# Designing a minibinder against a DUF5615 family PIN-like protein

The binder covers an arginine-rich surface of a DUF5615 family PIN-like protein from Pseudomonadota. A short strand and a loop, both bearing aromatic side chains, lead into a helix, with neighboring loops and helices forming the rim. Every structure and binding effect described here is a computer prediction, not a measurement.

Target sequence: MRLMCDEMLGGLARWLRAAGHDTALAQAGEPDHALIERCRSEERVLVSRDGDLVREARDSVTALLLGGGDMDQHAATLTQALGLDWTYAPFTRCMIDNTPLHPAEPEAVACIPPRARSLPGPFLMCPTCSRVFWPGSHVRRMQQRLQRWASLATEPARAPPPSPC

Starting binder, 73 residues: QVEVEFDEEAFEILVEEAREVGVPDEKINERFARRVMRIGASMPEFRGEKPSEYVGWVFHELVQSGKLPEVLQ

Predicted complex (target, then binder):
């Protein structure tokens, strides 16, 4: 699924990327009409807590209004409203900048702490920011949470909206 | 400087993370944990999130950037 999060949803965007969804994050100060046009042209579902923005966007794109709540409640809302699969392609995208990850070269792996290098892998890197991602306890905790969100899902819609974003 | 309330769950996460990369147990203390929590609390991408949601990523960034020893002092 292709999504756009408004600027206040950086944490949610990280989780959507961790689940493998192509998720853009709006820039601070971006005018509403420009953001909506980016969602339309890039075929992205808009996710926002701004009711006026969502109302304006719904004339041309699929837009979801999020209420208050914690990350678990946001995940449930996205599952119910969009049929979002939280285990779609876990840990295949950079959570920082949305770039697809690929295997880390041996030179990049040599730069992480020696004890982390002894983990079973895989070692991945972002070609945009050069961050190396090793499969430590943080990845395991996130994987468990993604699976918990997926297992608590109602039966979601099986296809994305016909005209996302 | 905004003080962050000590988060026990975040501390437990940091103990596990730090041990996994070889930090000696005597350096994994509340002062270290508060510094990591404060760093994350200052980052715009974690606005409104409690420490247990972000300390794993802050720790990973400190390791990758080479700044972990400074925070362990």
């Amino acid at each position: 699924m292709r999504l756009m999060c408004d600027e206040m949803l950086g944490g949610l965007a990280r989780w959507l990327r961790a689940a493998g969804h192509d998720t853009a994050l709006a820039q601070a100060g971006e005018p509403d009409h420009a953001l909506i046009e980016r969602c339309r042209s890039e075929e992205r579902v808009l996710v926002s807590r701004d009711g006026d923005l969502v109302r304006e966007a719904r004339d041309s794109v699929t837009a979801l209004l999020l209420g208050g709540g914690d990350m678990d409640q946001h995940a449930a809302t996205l599952t119910q409203a969009l049929g979002l699969d939280w285990t779609y392609a876990p840990f295949t995208r950079c959570m920082i900048d949305n770039t697809p990850l690929h295997p880390a070269e041996p030179e990049a792996v040599a730069c992480i702490p020696p004890r982390a290098r002894s983990l079973p892998g895989p070692f991945l890197m972002c070609p945009t920011c050069s961050r190396v991602f090793w499969p430590g306890s943080h990845v395991r905790r996130m994987q468990q949470r993604l699976q918990r969100w997926a297992s608590l899902a109602t039966e979601p819609a099986r296809a994305p909206p016909p005209s996302p974003c | 400087q905004v003080e962050v309330e000590f988060d026990e769950e975040a501390f437990e996460i940091l103990v596990e993370e730090a041990r996994e990369v070889g930090v000696p147990d005597e350096k994994i203390n509340e002062r270290f944990a508060r510094r990591v929590m404060r760093i994350g609390a200052s980052m715009p991408e974690f606005r409104g999130e409690k420490p247990s949601e972000y300390v794993g990523w802050v720790f990973h960034e400190l390791v990758q950037s080479g700044k972990l020893p400074e925070v362990l002092q």

Each step makes one mutation in the template, the best design so far, and is judged against it.

## The first helix and the binder's middle segment

Step 1 puts asparagine in place of Glu20, a first-helix residue that lies against target Gly136 and Ser137, hydrogen-bonds to the Ser137 backbone and forms a salt bridge with Arg140. The design ranks worse. Asn20 only grazes the target, probably because a shorter, neutral side chain lacks the reach and charge for those bonds.

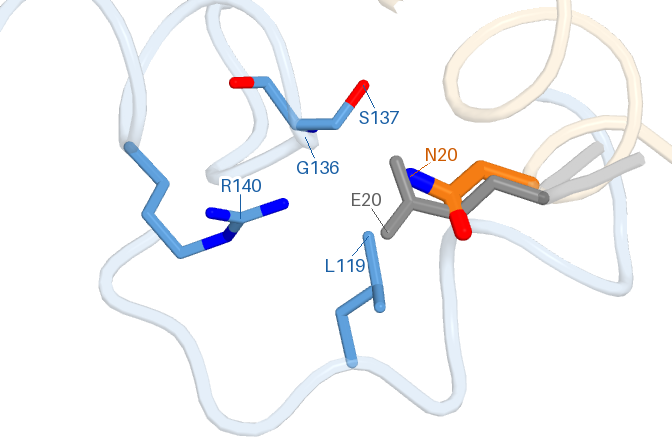
Asparagine (orange) in place of Glu20 (gray), with target Leu119, Gly136, Ser137 and Arg140 in blue. Throughout, dashed lines are the polar contacts of just the one model drawn; some don't hold up in repeat predictions, and the text doesn't count them.

Step 2 tries glutamate in place of Arg38, which sits in the second helix without lasting target contact. Predicted binding is about the same. Glu38 also stays clear of the target, which may explain why reversing the charge matters so little.

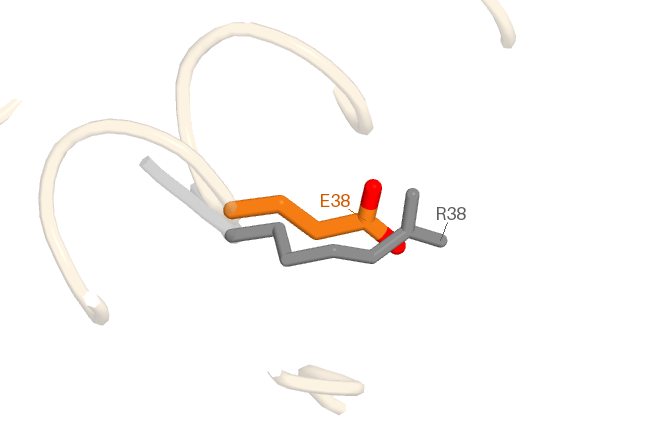
Glutamate in place of Arg38, with no target residue near enough to draw.

Step 3 sets glutamine in place of Glu45, a loop residue that brushes target Gly10, Gly11 and Arg14. The ranking hardly moves. Gln45 makes a backbone hydrogen bond to target Arg14, while binder His60 loses its packing with target Phe133, changes that may offset each other.

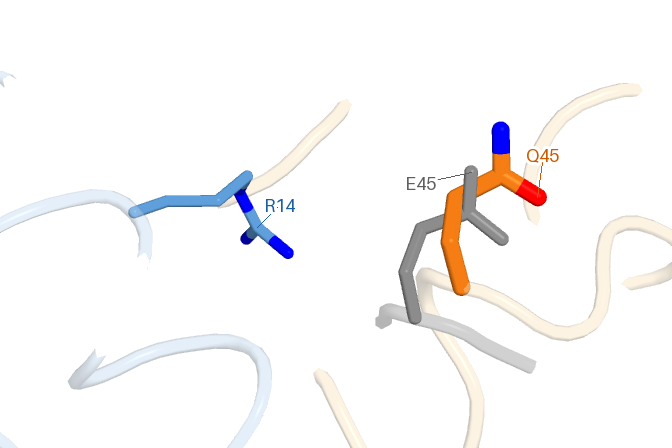
Glutamine in place of Glu45, beside target Arg14.

## The aromatic patch and the second helix

Step 4 puts tyrosine in place of Trp57, which rests against target Phe133 from the binder's third helix. Predicted affinity is essentially unchanged. Tyr57 meets target Ile96 instead, and binder His60 loses contacts with target Val132 and Phe133. Another aromatic ring seems adequate in this pose.

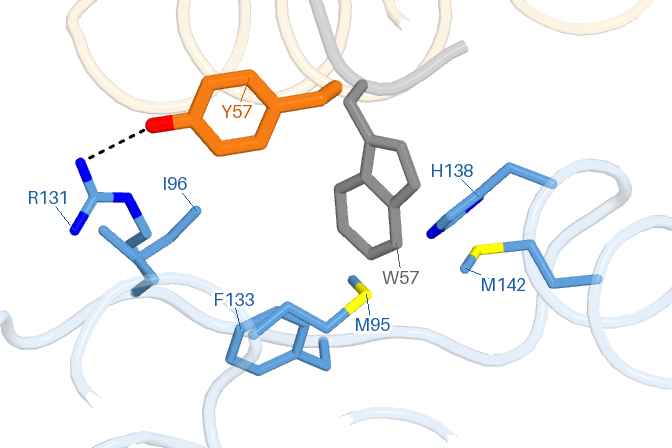
Tyrosine in place of Trp57, among target Met95, Ile96, Phe133, His138 and Met142.

Step 5 introduces alanine in place of Ser42, a second-helix residue with no persistent target contact. The design ranks better and becomes the template. Ala42 makes no steady contact either, but binder Glu17 and Glu20 gain interactions with target Ser137, and binder Glu45 settles against target Arg14. Alanine favors helices more than serine does, so it may help indirectly by steadying the fold.

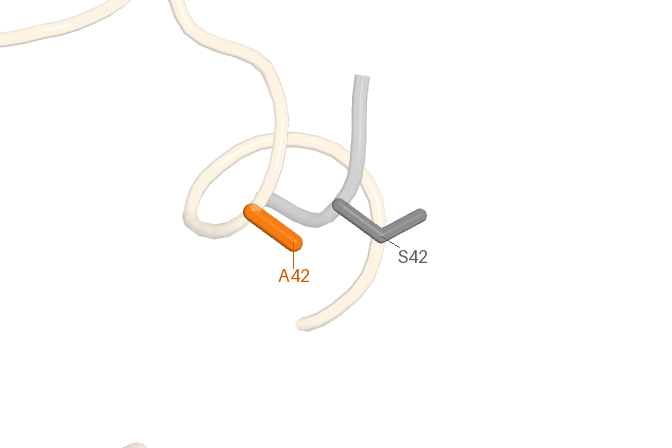
Alanine in place of Ser42, with no target residue close enough to show.

Step 6 tests phenylalanine in place of Val63, which nestles against target Pro113 and Trp134 from the third helix. The result is a predicted loss. Phe63 keeps both partners, while binder Glu17 stops packing against target Ser137. The larger ring may shift the binder without finding anything new to hold.

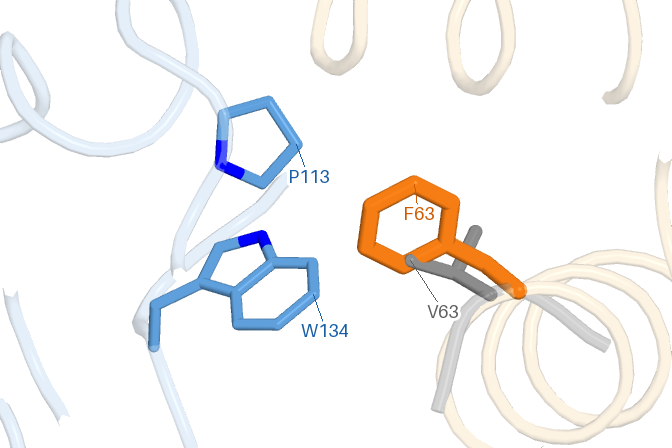
Phenylalanine in place of Val63, with target Pro113 and Trp134.

## The target helix and its flanking arginines

Step 7 places threonine in place of Glu17, a first-helix residue that touches and hydrogen-bonds to target Ser137 and His138 and pairs with Arg141. Predicted affinity increases, and Thr17 joins Ala42 in the template. Threonine keeps only the Ser137 hydrogen bond, but binder Trp57 now bonds to the target His138 backbone. Binder Glu20 also gains a backbone bond with target Ala116, and binder Val21 reaches target Trp134. The compact side chain plausibly lets other residues seat more closely.

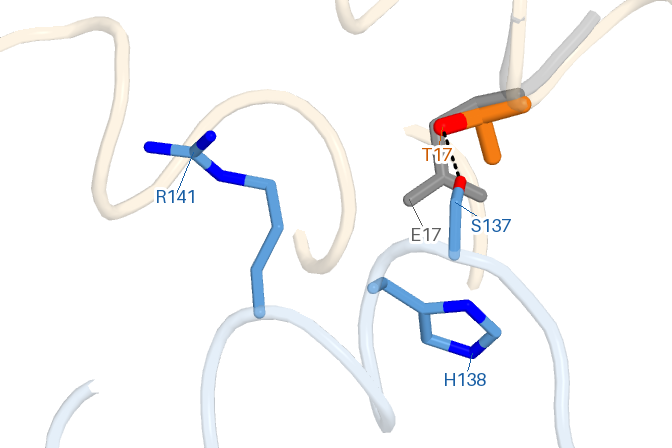
Threonine in place of Glu17, with target Ser137, His138 and Arg141.

Step 8 uses aspartate in place of Glu49, a loop residue that lies against target Met71 and forms a salt bridge with Arg145. Predicted binding is weaker. Asp49 pairs with target Arg14 instead, suggesting that the original partners need glutamate's extra methylene.

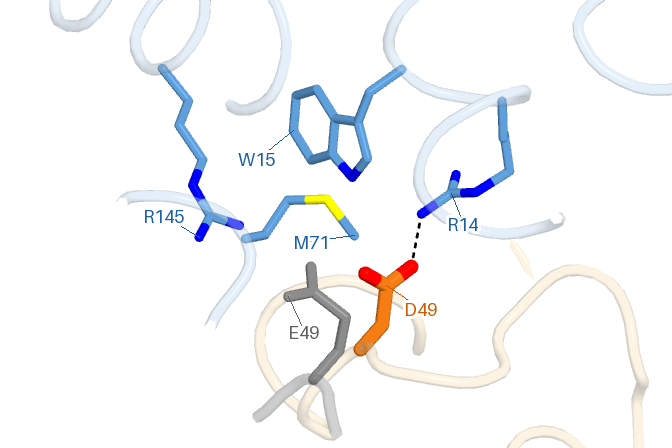
Aspartate in place of Glu49, with target Arg14, Trp15, Met71 and Arg145.

Step 9 puts arginine in place of Glu20, which now engages target Ala116, Gly136, Ser137 and Arg140. The design ranks far worse. The complex cannot be modelled reliably, so no new contacts can be described. A likely cause is the long, positive side chain facing target Arg140 and the start of a helix, where negative charge is usually favored.

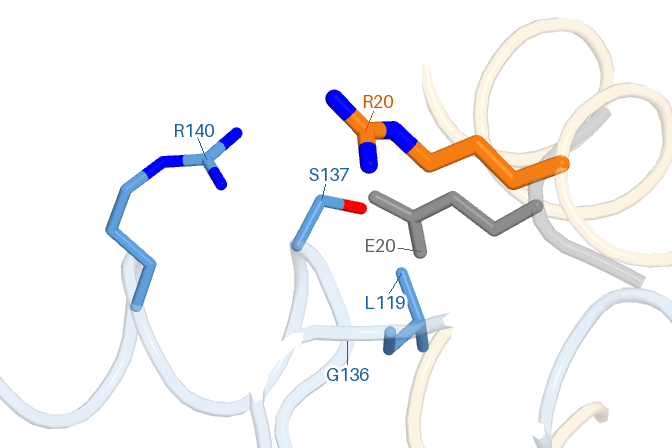
Arginine in place of Glu20, with target Leu119, Gly136, Ser137 and Arg140.

Step 10 returns to glutamine in place of Glu45, which in this template only skims target Gly10 and Gly11. The predicted loss is large. Gln45 skims the same glycines, so its own contacts do not explain the result. Elsewhere, binder Glu49 switches from target Arg145 to Arg14, binder Glu53 loses its packing with Arg145, and binder Glu20 loses its bond to target Ala116. Set beside step 3, this suggests that the mutation's effect depends on the surrounding design.

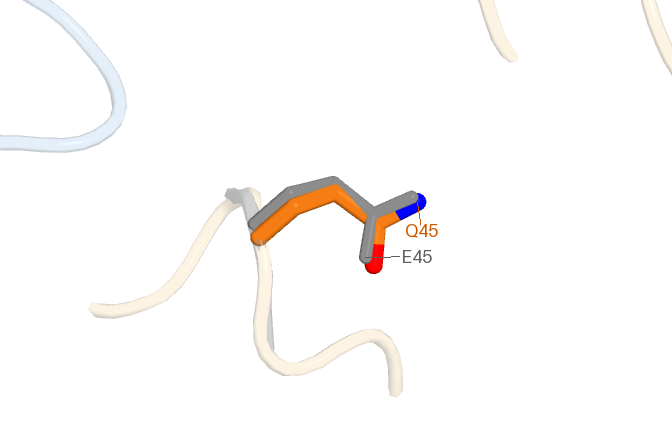
Glutamine in place of Glu45, with the old binder overlaid on the new pose and no target residue near enough to draw.

Step 11 tries lysine in place of Glu9, a first-helix residue salt-bridged to target Arg141. The design ranks about level with the template, which is retained. Lys9 brings like charge near that arginine, and binder Glu20 and His60 each lose a hydrogen bond. The contacts do not explain this tolerance, though a flexible, exposed ion pair often contributes little.

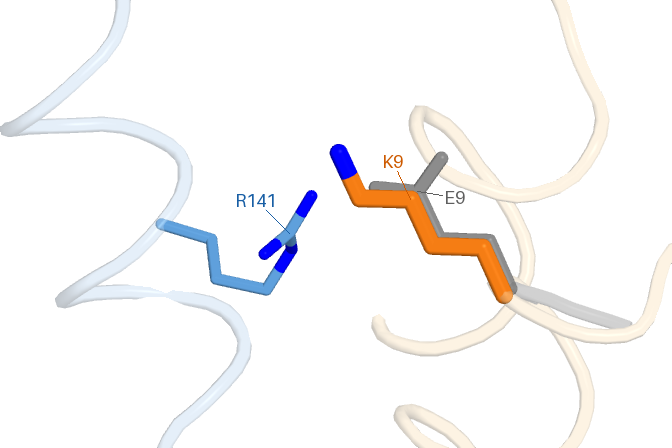
Lysine in place of Glu9, beside target Arg141.

## The surface around target Ser137 and His138

Step 12 sets phenylalanine in place of Trp57. By now the tryptophan contacts target Arg14, Phe91, Met95, Phe133, His138, Val139 and Met142, and hydrogen-bonds to the His138 backbone. Predicted affinity decreases. Phe57 loses that bond along with target Phe91, Phe133 and Val139, and the binder's hold on target Arg145 loosens. Tyrosine was tolerated in the starting pose, but this more enclosed site seems to favor tryptophan's larger ring and its NH donor.

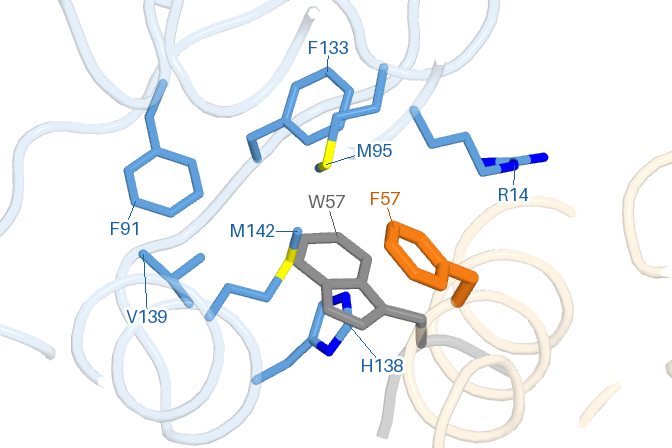
Phenylalanine in place of Trp57, among target Arg14, Phe91, Met95, Phe133, His138, Val139 and Met142.

Step 13 introduces asparagine in place of Thr17, whose contact is a hydrogen bond to target Ser137. This ranks worse. Asn17 preserves the bond, but binder Trp57 loses target His138 and Val139 and picks up Ile96. Threonine's shape therefore appears to matter beyond its hydrogen bonding.

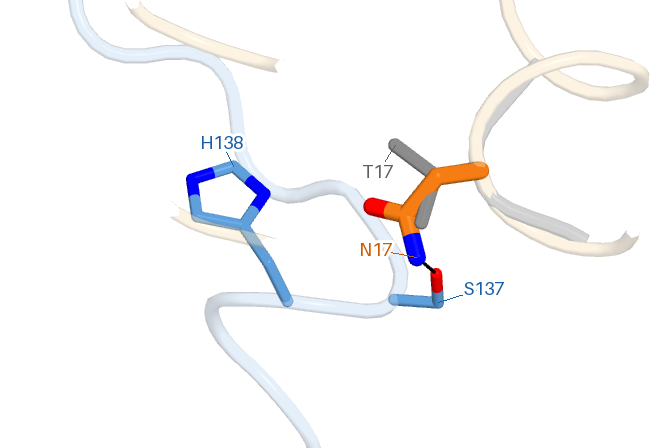
Asparagine in place of Thr17, with target Ser137 and His138.

Step 14 puts aspartate in place of Glu16, a first-helix residue that leans on target Ser137 and pairs with Arg140. Predicted binding is far weaker. Asp16 pairs with target Arg141 instead, and binder Thr17 and Glu20 each lose a hydrogen bond to target Ser137. Shortening the acid seems to disturb the whole polar network, even with its charge intact.

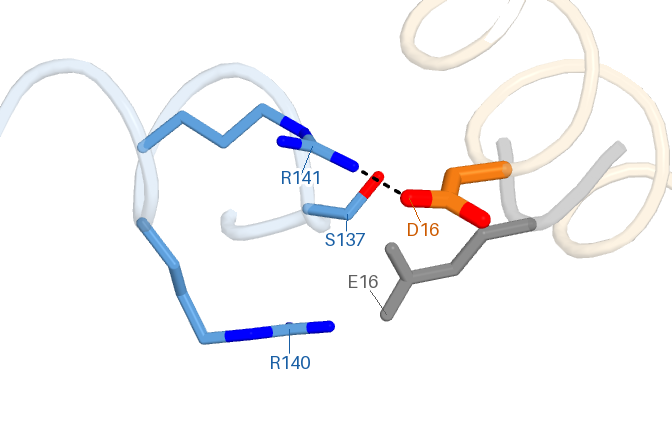
Aspartate in place of Glu16, with target Ser137, Arg140 and Arg141.

Step 15 tests alanine in place of Thr17, the hydrogen-bond partner of target Ser137. A predicted loss follows. Ala17 only brushes that serine, binder Glu20 loses bonds to target Ser137 and Ala116, and binder Glu16 loses its salt bridge with target Arg140. Small size alone is apparently insufficient, and threonine's hydroxyl may help organize its neighbors.

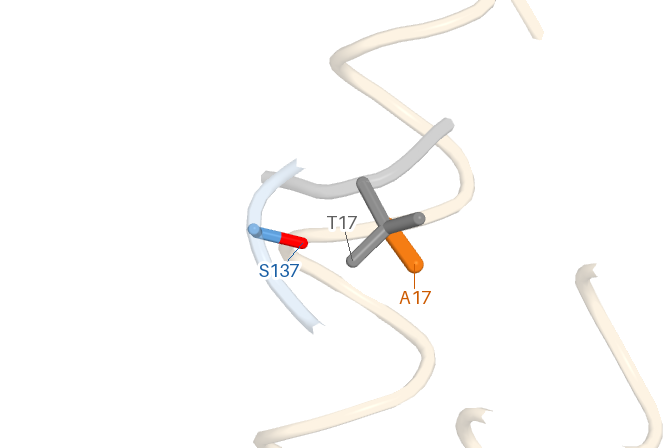
Alanine in place of Thr17, beside target Ser137.

Step 16 tries phenylalanine in place of His60, a third-helix residue that contacts target Phe133, Trp134 and His138 and hydrogen-bonds to His138 and the Val132 backbone. Predicted binding is stronger, and the mutation is kept. Phe60 gives up the hydrogen bonds, retains the ring contacts and adds target Arg131, although binder Val21 loses target Trp134. A larger, nonpolar ring probably suits this aromatic patch better than histidine does.

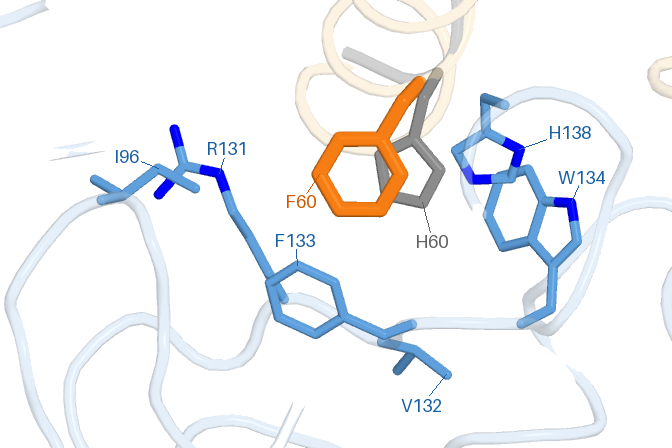
Phenylalanine in place of His60, with target Ile96, Arg131, Val132, Phe133, Trp134 and His138.

## The interface as a whole

The best design carries threonine in place of Glu17, alanine in place of Ser42 and phenylalanine in place of His60. It ranks far better than the start, and its interface is predicted with confidence.

Final sequence: QVEVEFDEEAFEILVETAREVGVPDEKINERFARRVMRIGAAMPEFRGEKPSEYVGWVFFELVQSGKLPEVLQ

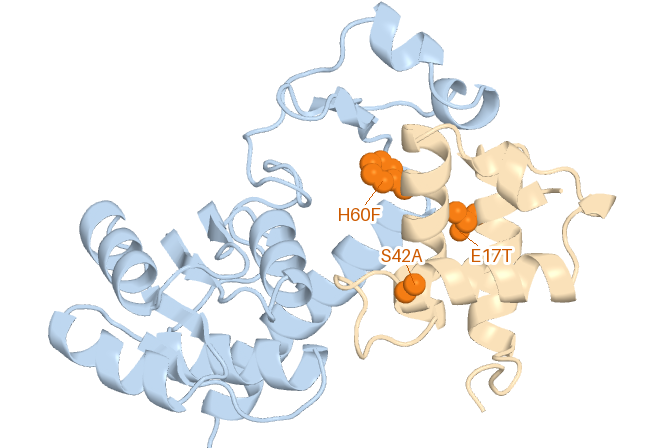
The final complex, with the target in pale blue, the binder in pale orange and the side chains that differ from the start as orange spheres.

The predictions favor a nonpolar center on the binder's third helix. Tryptophan at 57 fits among target Met95, Phe133, Val139 and Met142 while bonding to the His138 backbone. Phenylalanine at 60 covers the adjacent aromatic patch, and a compact valine at 63 meets target Pro113 and Trp134.

Around that center, they favor full-length glutamates: binder Glu16 toward target Arg140 and Arg141, binder Glu20 at target Ser137, and binder Glu49 toward target Arg145. Binder Glu45 is worth keeping despite its modest contacts. Binder Glu53 and Glu61 also form salt bridges but are untested. Position 17 does best with small, polar threonine, and position 42 prefers alanine to serine.

The changes to avoid in the binder are shorter acids at 16 or 49, asparagine or especially arginine at 20, asparagine or alanine at 17, glutamine at 45 in the improved design, and phenylalanine at 57 or 63. Charge reversal at 9 or 38 makes little predicted difference.